# Nanobody side chains against a predicted acetyltransferase

The target is a predicted acetyltransferase from Enterobacteriaceae.

Target sequence: MCWSVRGEIIATGAYKPYDQQTAEIKRIWTKSTLRKQGLAGRVVRELERLALQAGYSRIYLTTGFRQPEAVRLYLSEGYDPQFSLEVDPETFSQPPHDGRLRFTKILALESLSKTA

Starting nanobody, numbered sequentially along its chain: QVQLVESGGGLVQAGGSLRLSCVVSGSISSNNVMGWYRQAPGKQRELVAAITSRGTTNYVDSVKGRFTISKDNAKKTVYLQMNSLKPEDTADYFCNLLQAGYGLTDVWGQGTQVTVSS

Here is the predicted structure of the unmutated complex.
């Protein structure tokens, strides 16, 4: 998925199936001159909407341990960290860790029973 | 290694209550998500309720106010209290454990059938 202004790509993002219930969000990029304008959050929310429409109930994603802006973004978007927030991030570069911080989010399904 | 054993399903009349239990055996991460999913014949498995290791809960709208997910960490057990049951709640109910590893690891129970008669 690409977002563009006057023919220039300013943001991208994708999801792929991880399993029957889970979509994995990957390849989120925003143009550096447009960072801090909430663009990444809008990309994440659009991907969540598309994943929910496709029948997924969960999102999985990872980010590097030295990406504090990404960590704050996913926390602000309601993602559940699968690691301790009270531990120094550098700890995650050492075994048994692999330098990746893992997040999950349960998506609320739009149920047909709400319309009955 | 990790196994989930559900119990508490059965036949109940509409308006009745059931409590499902899911006992986890084996070693589990302190950062995990547990939940209940259900699958009716001919339909996809859908989320019913989830609870994170930090206690955050999530419910599908059709069960909000009727179902309550909870857990007992000491007993490694997750519960689903189902009140005001309706025929449309009839399904096979599955316990799920979701935790990080090299990727995302799912463990599923074998399921417990809930049948709600009108």
């Amino acid at each position: 998925m690409c977002w563009s202004v006057r023919g220039e790509i300013i943001a991208t993002g994708a999801y792929k199936p991880y399993d029957q219930q889970t979509a994995e969000i990957k390849r989120i990029w925003t143009k550096s001159t447009l960072r801090k304008q909430g663009l990444a959050g809008r990309v994440v929310r659009e991907l969540e909407r598309l994943a929910l429409q496709a029948g997924y109930s969960r999102i999985y994603l990872t980010t590097g341990f030295r990406q504090p802006e990404a960590v704050r973004l996913y926390l602000s978007e309601g993602y559940d960290p699968q690691f301790s927030l009270e531990v120094d991030p550098e700890t995650f570069s050492q075994p048994p860790h692999d330098g990746r911080l893992r997040f999950t989010k349960i998506l609320a399904l739009e149920s047909l029973s709400k319309t009955a | 290694q990790v196994q989930l054993v559900e119990s508490g399903g059965g036949l109940v009349q509409a308006g009745g209550s059931l409590r499902l239990s899911c006992v986890v055996s084996g070693s589990i991460s302190s950062n995990n998500v547990m939940g209940w999913y259900r699958q009716a014949p001919g339909k996809q498995r859908e989320l019913v309720a989830a609870i994170t290791s930090r206690g955050t809960t999530n419910y599908v709208d059709s069960v909000k106010g009727r179902f309550t997910i909870s857990k007992d960490n000491a007993k490694k057990t997750v519960y689903l209290q189902m009140n005001s049951l309706k025929p449309e709640d009839t399904a096979d109910y599955f316990c799920n454990l979701l935790q990080a590893g090299y990727g995302l690891t799912d463990v599923w129970g074998q399921g417990t059938q809930v049948t709600v008669s009108s």

All structures and outcomes here come from computation, and no affinity has been measured.

## Across the three CDR loops

Round 1. R54N in the binder's CDR2: keep or toss, for predicted binding?

Result: Either; predicted binding is about the same, and the starting design remains the reference, the best so far. R54 rests against target P81, while the shorter, uncharged asparagine finds no lasting partner. That contact seems to contribute little in this design.

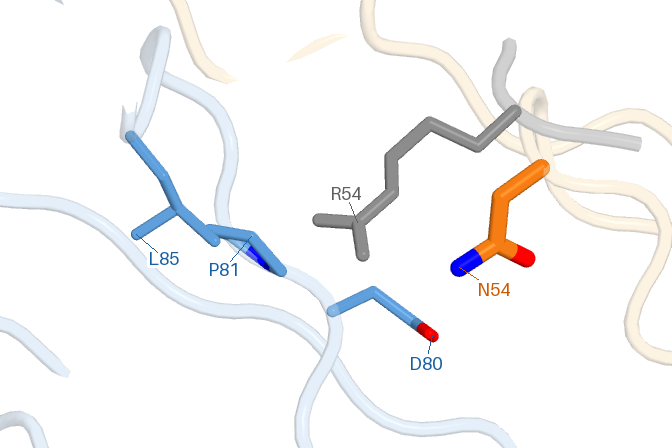
R54N beside target D80, P81 and L85, with the old side chain gray, the new one orange and target residues blue. Only one of the repeated predictions is pictured each time, with dashes for its possible hydrogen bonds; the description keeps to bonds found in a majority of the models.

Round 2. Would you expect L104P, in CDR3, to loosen the binder's modelled hold?

Result: Yes, it is predicted to loosen, so the reference stands. L104 lies against target Y18, Y60 and T104, and its backbone hydrogen-bonds to Y18. The proline variant cannot be placed reliably on the target. Proline's ring restricts the backbone and lacks leucine's reach, probably a poor fit for this aromatic patch.

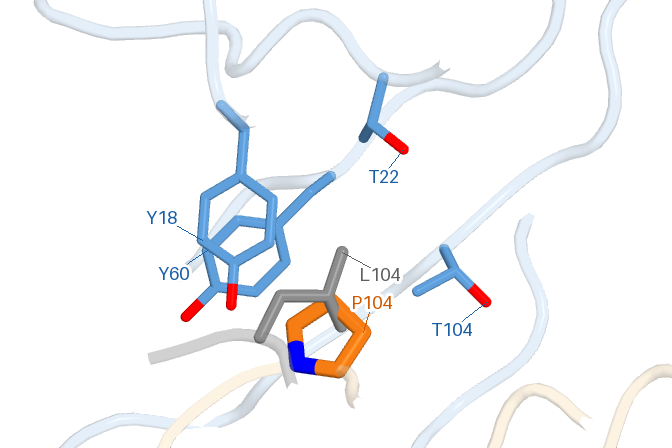
L104P with target Y18, T22, Y60 and T104.

Round 3. Would the CDR1 variant N32D be predicted to bind weaker than the reference, or stronger?

Result: Weaker, most likely, and it is dropped. N32 only grazes target Q82, and aspartate keeps no regular contact, although binder Y102 gains packing and a hydrogen bond at target P96. The added negative charge may be unwelcome, but the contacts do not explain the decline.

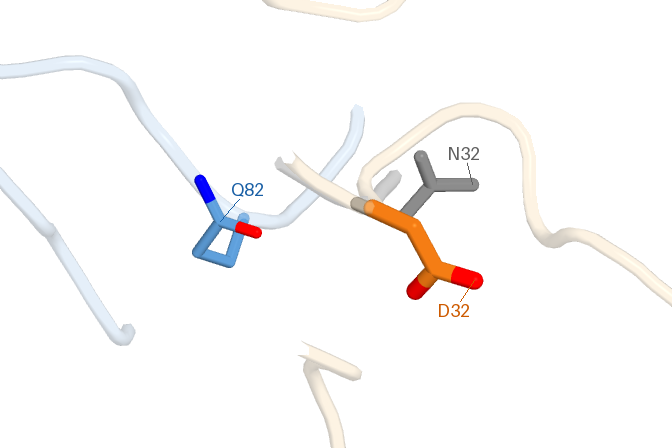
N32D near target Q82.

## CDR3 and its neighbors

Round 4. True or false: N32Y/G101S/L104I, in CDR1 and CDR3, would boost computed affinity.

Result: True, computed affinity goes up, and this becomes the reference. Y32 merely brushes target Q82, as asparagine did. S101 makes a backbone hydrogen bond to target R102, which glycine hardly reached. I104 keeps the interactions with target Y18 and Y60 and trades T104 for T22. Binder A100 also gains contacts with target Y60 and Q82. A better-seated CDR3 is plausible, but no single replacement can take the credit.

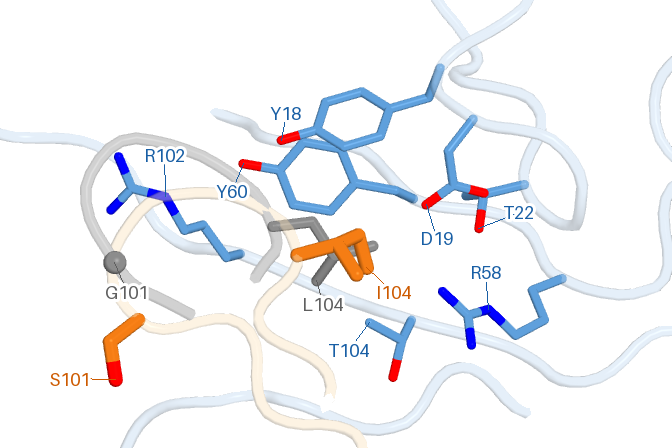
L104I and G101S among target Y18, T22, Y60 and R102.

Round 5. In predicted binding, is T57G/I104L, in CDR2 and CDR3, an improvement or a regression?

Result: A predicted regression, so neither replacement is kept. The backbone hydrogen bond at binder position 57 moves from target S111 to L112, and binder N58 leaves target I106. L104 covers target Y18, T22 and Y60 as isoleucine does, but without the backbone bond to Y18. Glycine may make CDR2 too flexible, though either replacement could be responsible.

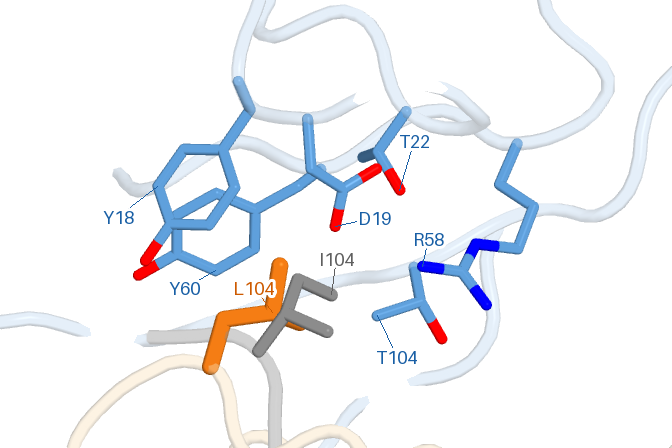
I104L against target Y18, T22 and Y60.

Round 6. Is S101R/I104L, both in CDR3, something I'd regret ordering, going by predicted binding?

Result: No, predicted binding improves. The new reference is the start plus N32Y/G101R, with leucine restored at 104. R101 only skims target Q82 and R102, losing serine's backbone bond to the latter, and L104 again lacks the bond to target Y18. Elsewhere, binder Y37 hydrogen-bonds to target R58, and binder A100 and Y102 settle against target R102 and P96, respectively. The benefit may therefore be indirect. Since I104L appears here too, T57G becomes the likelier cause of the previous round's decline.

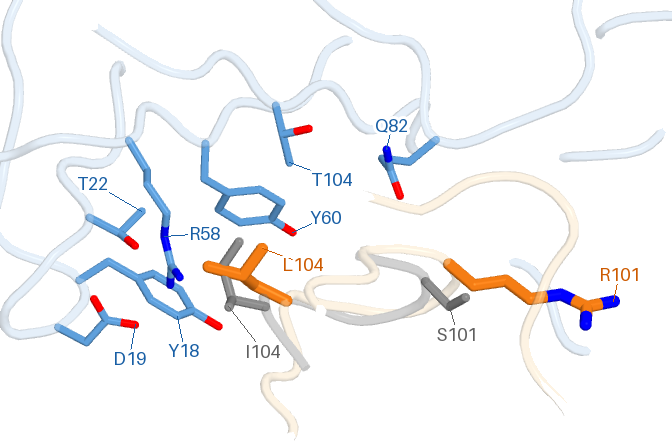
I104L and S101R with target Y18, T22, Y60 and Q82.

Round 7. N96W, at the base of CDR3: keep or toss, for predicted binding?

Result: Toss; predicted binding worsens sharply. N96 hydrogen-bonds to target R58. Tryptophan instead presses against target R58 and I106, while binder Y37 loses its own bond to R58 and binder L47 leaves target S57. The bulky ring probably disrupts the polar partners arranged around the arginine, and extra packing does not compensate.

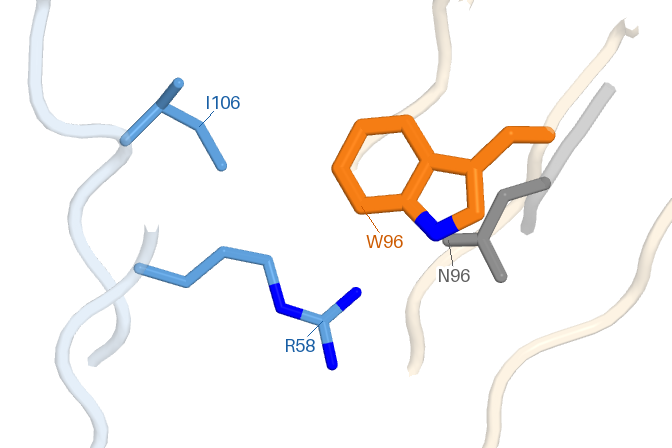
N96W beside target R58 and I106.

Round 8. Would you expect R54Y/Y102F/L104M, in CDR2 and CDR3, to loosen the modelled hold?

Result: Yes, it is predicted to loosen greatly, and the reference stays. Y54 packs against target P81, which arginine only grazes in this reference. F102 keeps target P96 and adds H97, but loses tyrosine's backbone hydrogen bond to target R102. M104 touches the same residues as leucine. These modest shifts do not account for so large a drop, and the blame cannot be divided.

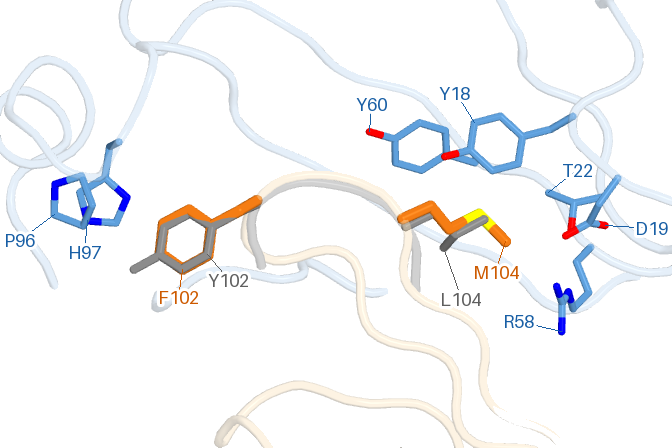
L104M and Y102F with target Y18, T22, Y60, P96 and H97.

Round 9. Would L104F alone be predicted to bind weaker than the reference, or stronger?

Result: Probably neither; the predictions are roughly equal, and leucine stays. Phenylalanine covers the same target Y18, T22 and Y60, and binder Y102 picks up target H97. The patch appears to accept a larger hydrophobic side chain without rewarding it.

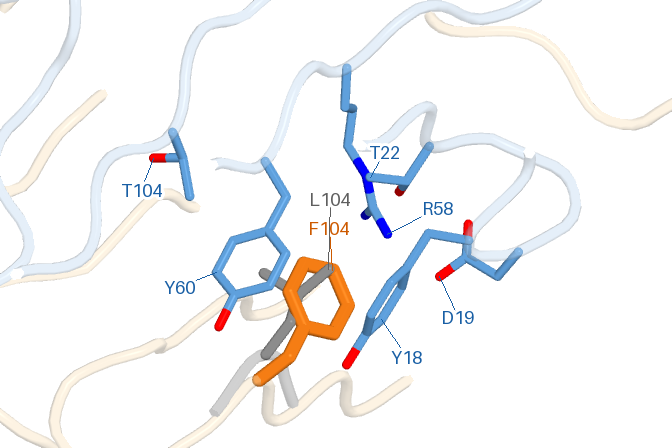
L104F against target Y18, T22 and Y60.

## Around the target's charged and aromatic residues

Round 10. True or false: T52R, in CDR2, would boost computed affinity.

Result: False; computed affinity falls steeply, and threonine stays. T52 sits against target D80. Arginine keeps that contact and adds a salt bridge, while binder L47 loses target S57. The charges match, but the long side chain may fit only by shifting the binder. A new salt bridge is no guarantee of a better interface.

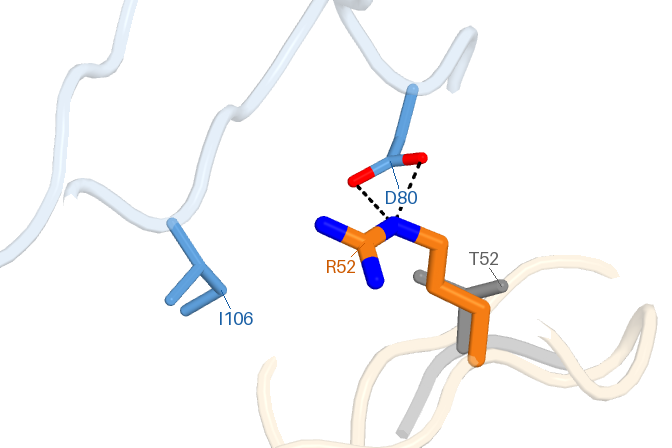
T52R near target D80 and I106.

Round 11. In predicted binding, is the CDR3 variant L104Q/D106E an improvement or a regression?

Result: A large predicted regression, so both are discarded. In the reference, L104 covers target Y18, T22 and Y60, and D106 forms a salt bridge with target R58 near the like-charged target D19. The variant yields no trustworthy binding arrangement. Glutamine brings a polar amide to the aromatic patch, and glutamate moves the charge farther out; either could be harmful.

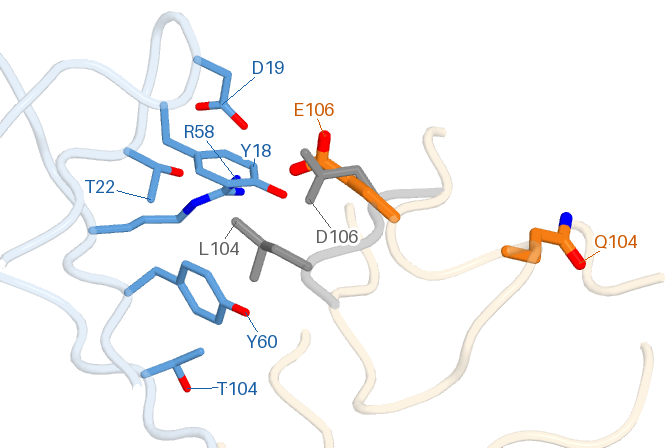
L104Q/D106E laid onto the reference pose, with target Y18, D19, R58 and Y60.

Round 12. Is L104H something I'd regret ordering, going by predicted binding?

Result: Probably; predicted binding gets much worse, and the reference holds. Leucine's packing on target Y18, T22 and Y60 gives way to a complex too uncertain to interpret. Since phenylalanine is tolerated, histidine's polarity is a likelier problem than its ring.

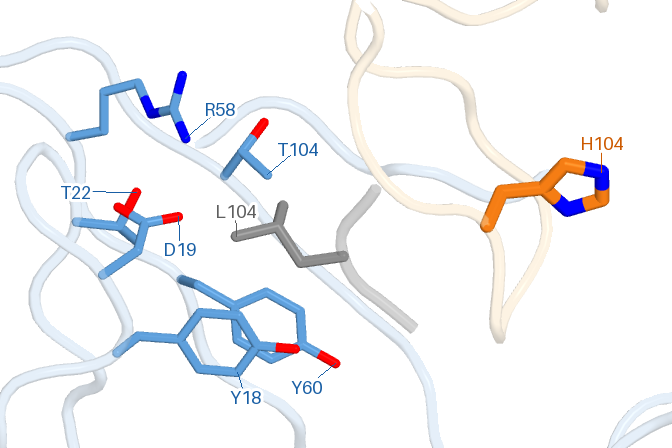
L104H superimposed on the reference pose, with target Y18, T22 and Y60.

Round 13. D106Y, in CDR3: keep or toss, for predicted binding?

Result: Toss; predicted binding drops a long way. No dependable placement emerges for the variant. Tyrosine removes any repulsion from target D19, but it also adds bulk and cannot form aspartate's salt bridge with target R58. That bridge appears to be worth more than relief from the nearby like charge.

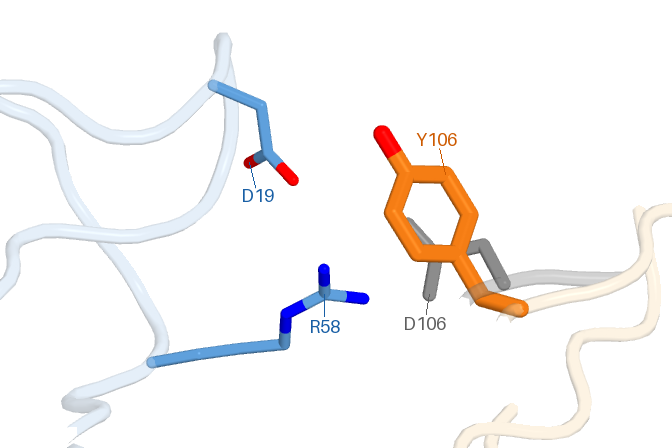
D106Y overlaid on the reference pose, with target D19 and R58.

## CDR1 and the surrounding surface

Round 14. Would you expect N31Y, in CDR1, to loosen the modelled hold?

Result: No, it is predicted to tighten, and N31Y joins the reference. Asparagine contacts only target Q82, whereas tyrosine spreads across Q82, F83 and S84. Binder R54 also gains a hydrogen bond to the backbone of target F83. The broad ring probably helps by covering more of this loop, and as a lone replacement it earns the credit.

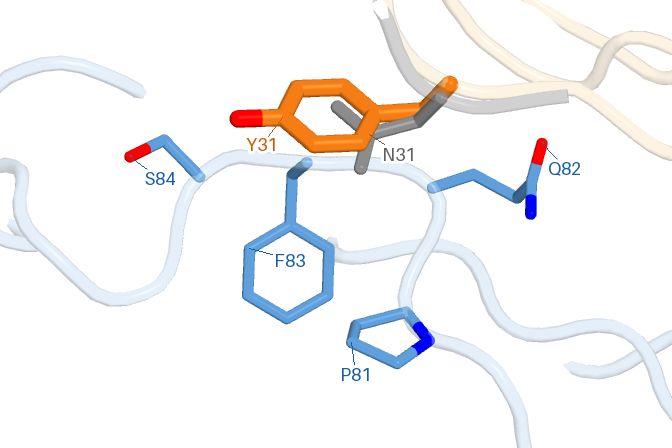
N31Y along target P81, Q82, F83 and S84.

Round 15. Would Y31T/T56I/L104F, spanning all three CDRs, be predicted to bind weaker than the reference, or stronger?

Result: Weaker, most likely, so the reference is unchanged. T31 touches target Q82 and hydrogen-bonds to its backbone, but gives up F83 and S84. I56 loses threonine's contact with target E110, and binder R54 loses its bonds to the backbone of target P81 and F83. F104 retains leucine's partners and was neutral alone earlier, so suspicion falls on the other two replacements.

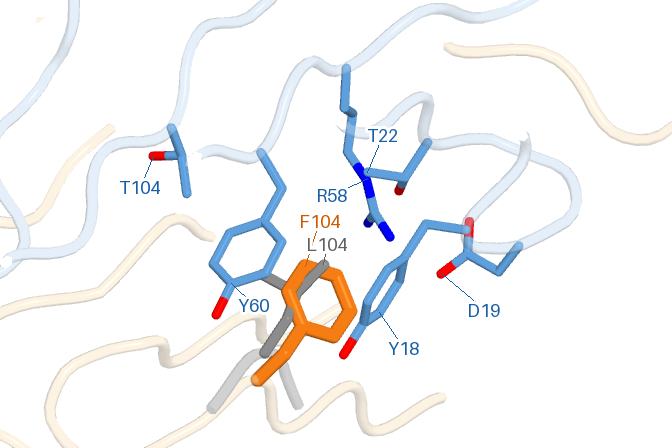
L104F with target Y18, T22 and Y60.

Round 16. True or false: Y32F/Y59K, in CDR1 and CDR2, would boost computed affinity.

Result: False; computed affinity goes down, and both tyrosines stay. Either ring at 32 makes only glancing contact with target D80 and Q82. Y59 pairs backbone to backbone with target L109, while lysine loses that hydrogen bond and just brushes target A108 and E110. Weakened pairing is a plausible cause, although Y59K is not tested alone.

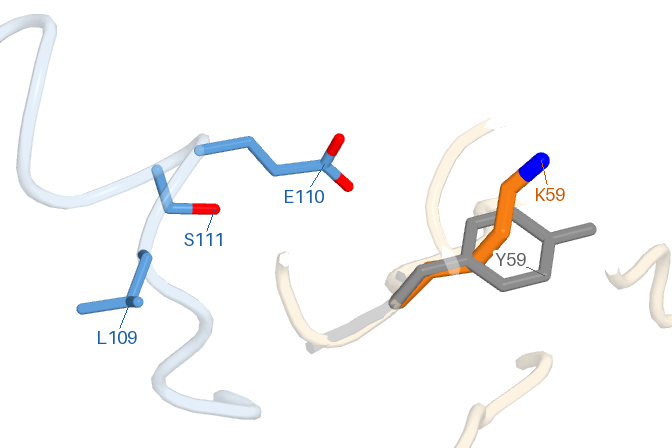
Y59K beside target L109, E110 and S111.

Round 17. In predicted binding, is V33E/R101Y/D106T, in CDR1 and CDR3, an improvement or a regression?

Result: A severe predicted regression, and none of it is kept. E33 retains valine's contact with target I106, adding a salt bridge to target R58 and a hydrogen bond to target T104. Y101 keeps the backbone bond to target R102 that R101 makes in this reference, and reaches target H97. T106 loses aspartate's bridge to target R58, and binder L104 leaves target T22. A bridge from position 33 may be no substitute for the one from 106, but burying glutamate or removing R101 could also be costly.

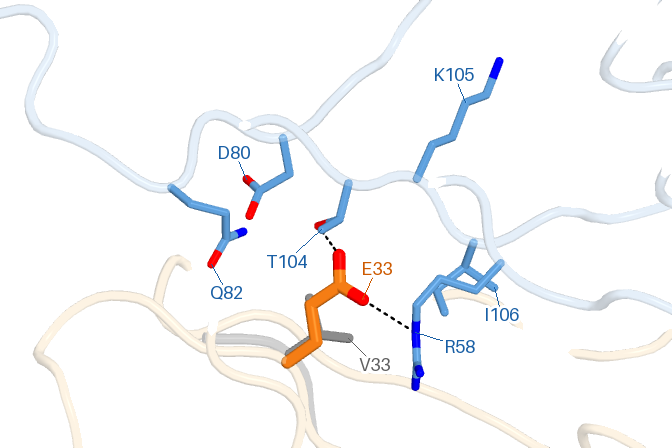
V33E with target R58, T104 and I106.

## What the target wants from a binder

The best design overall comes from round 14 and carries N31Y/N32Y/G101R. It is predicted to bind far better than the start, with a confidently modelled interface.

Final sequence: QVQLVESGGGLVQAGGSLRLSCVVSGSISSYYVMGWYRQAPGKQRELVAAITSRGTTNYVDSVKGRFTISKDNAKKTVYLQMNSLKPEDTADYFCNLLQARYGLTDVWGQGTQVTVSS

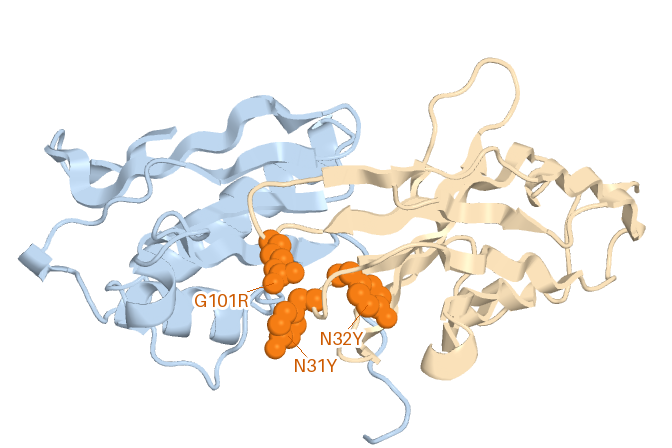
The whole final complex, with the target pale blue, the binder pale orange and the side chains that differ from the start as orange spheres.

The predictions favor polar partners around target R58: aspartate at binder 106 for the salt bridge, with N96 and framework Y37 supplying hydrogen bonds. They favor a hydrophobic side chain at binder 104, against target Y18, T22 and Y60. Leucine serves, phenylalanine performs about equally, and isoleucine appears in an improved combination.

On the target's Q82–S84 loop, they favor tyrosine's broad ring at binder 31. Y32 and R101 arrive in improved combinations, but their individual contributions remain unresolved. In CDR2, the favored design keeps a compact T52 beside target D80, uses R54 to reach D80 and the backbone of P81 and F83, and pairs the backbones of T57 and Y59 with target S111 and L109. The small nonpolar binder residues V33 and A50 rest on target I106.

The predictions argue against proline or histidine at binder 104, tyrosine at 106, tryptophan at 96, arginine at 52 and aspartate at 32. Throughout, they favor preserving the interactions around target R58 and the aromatic patch over gaining an extra contact at their expense.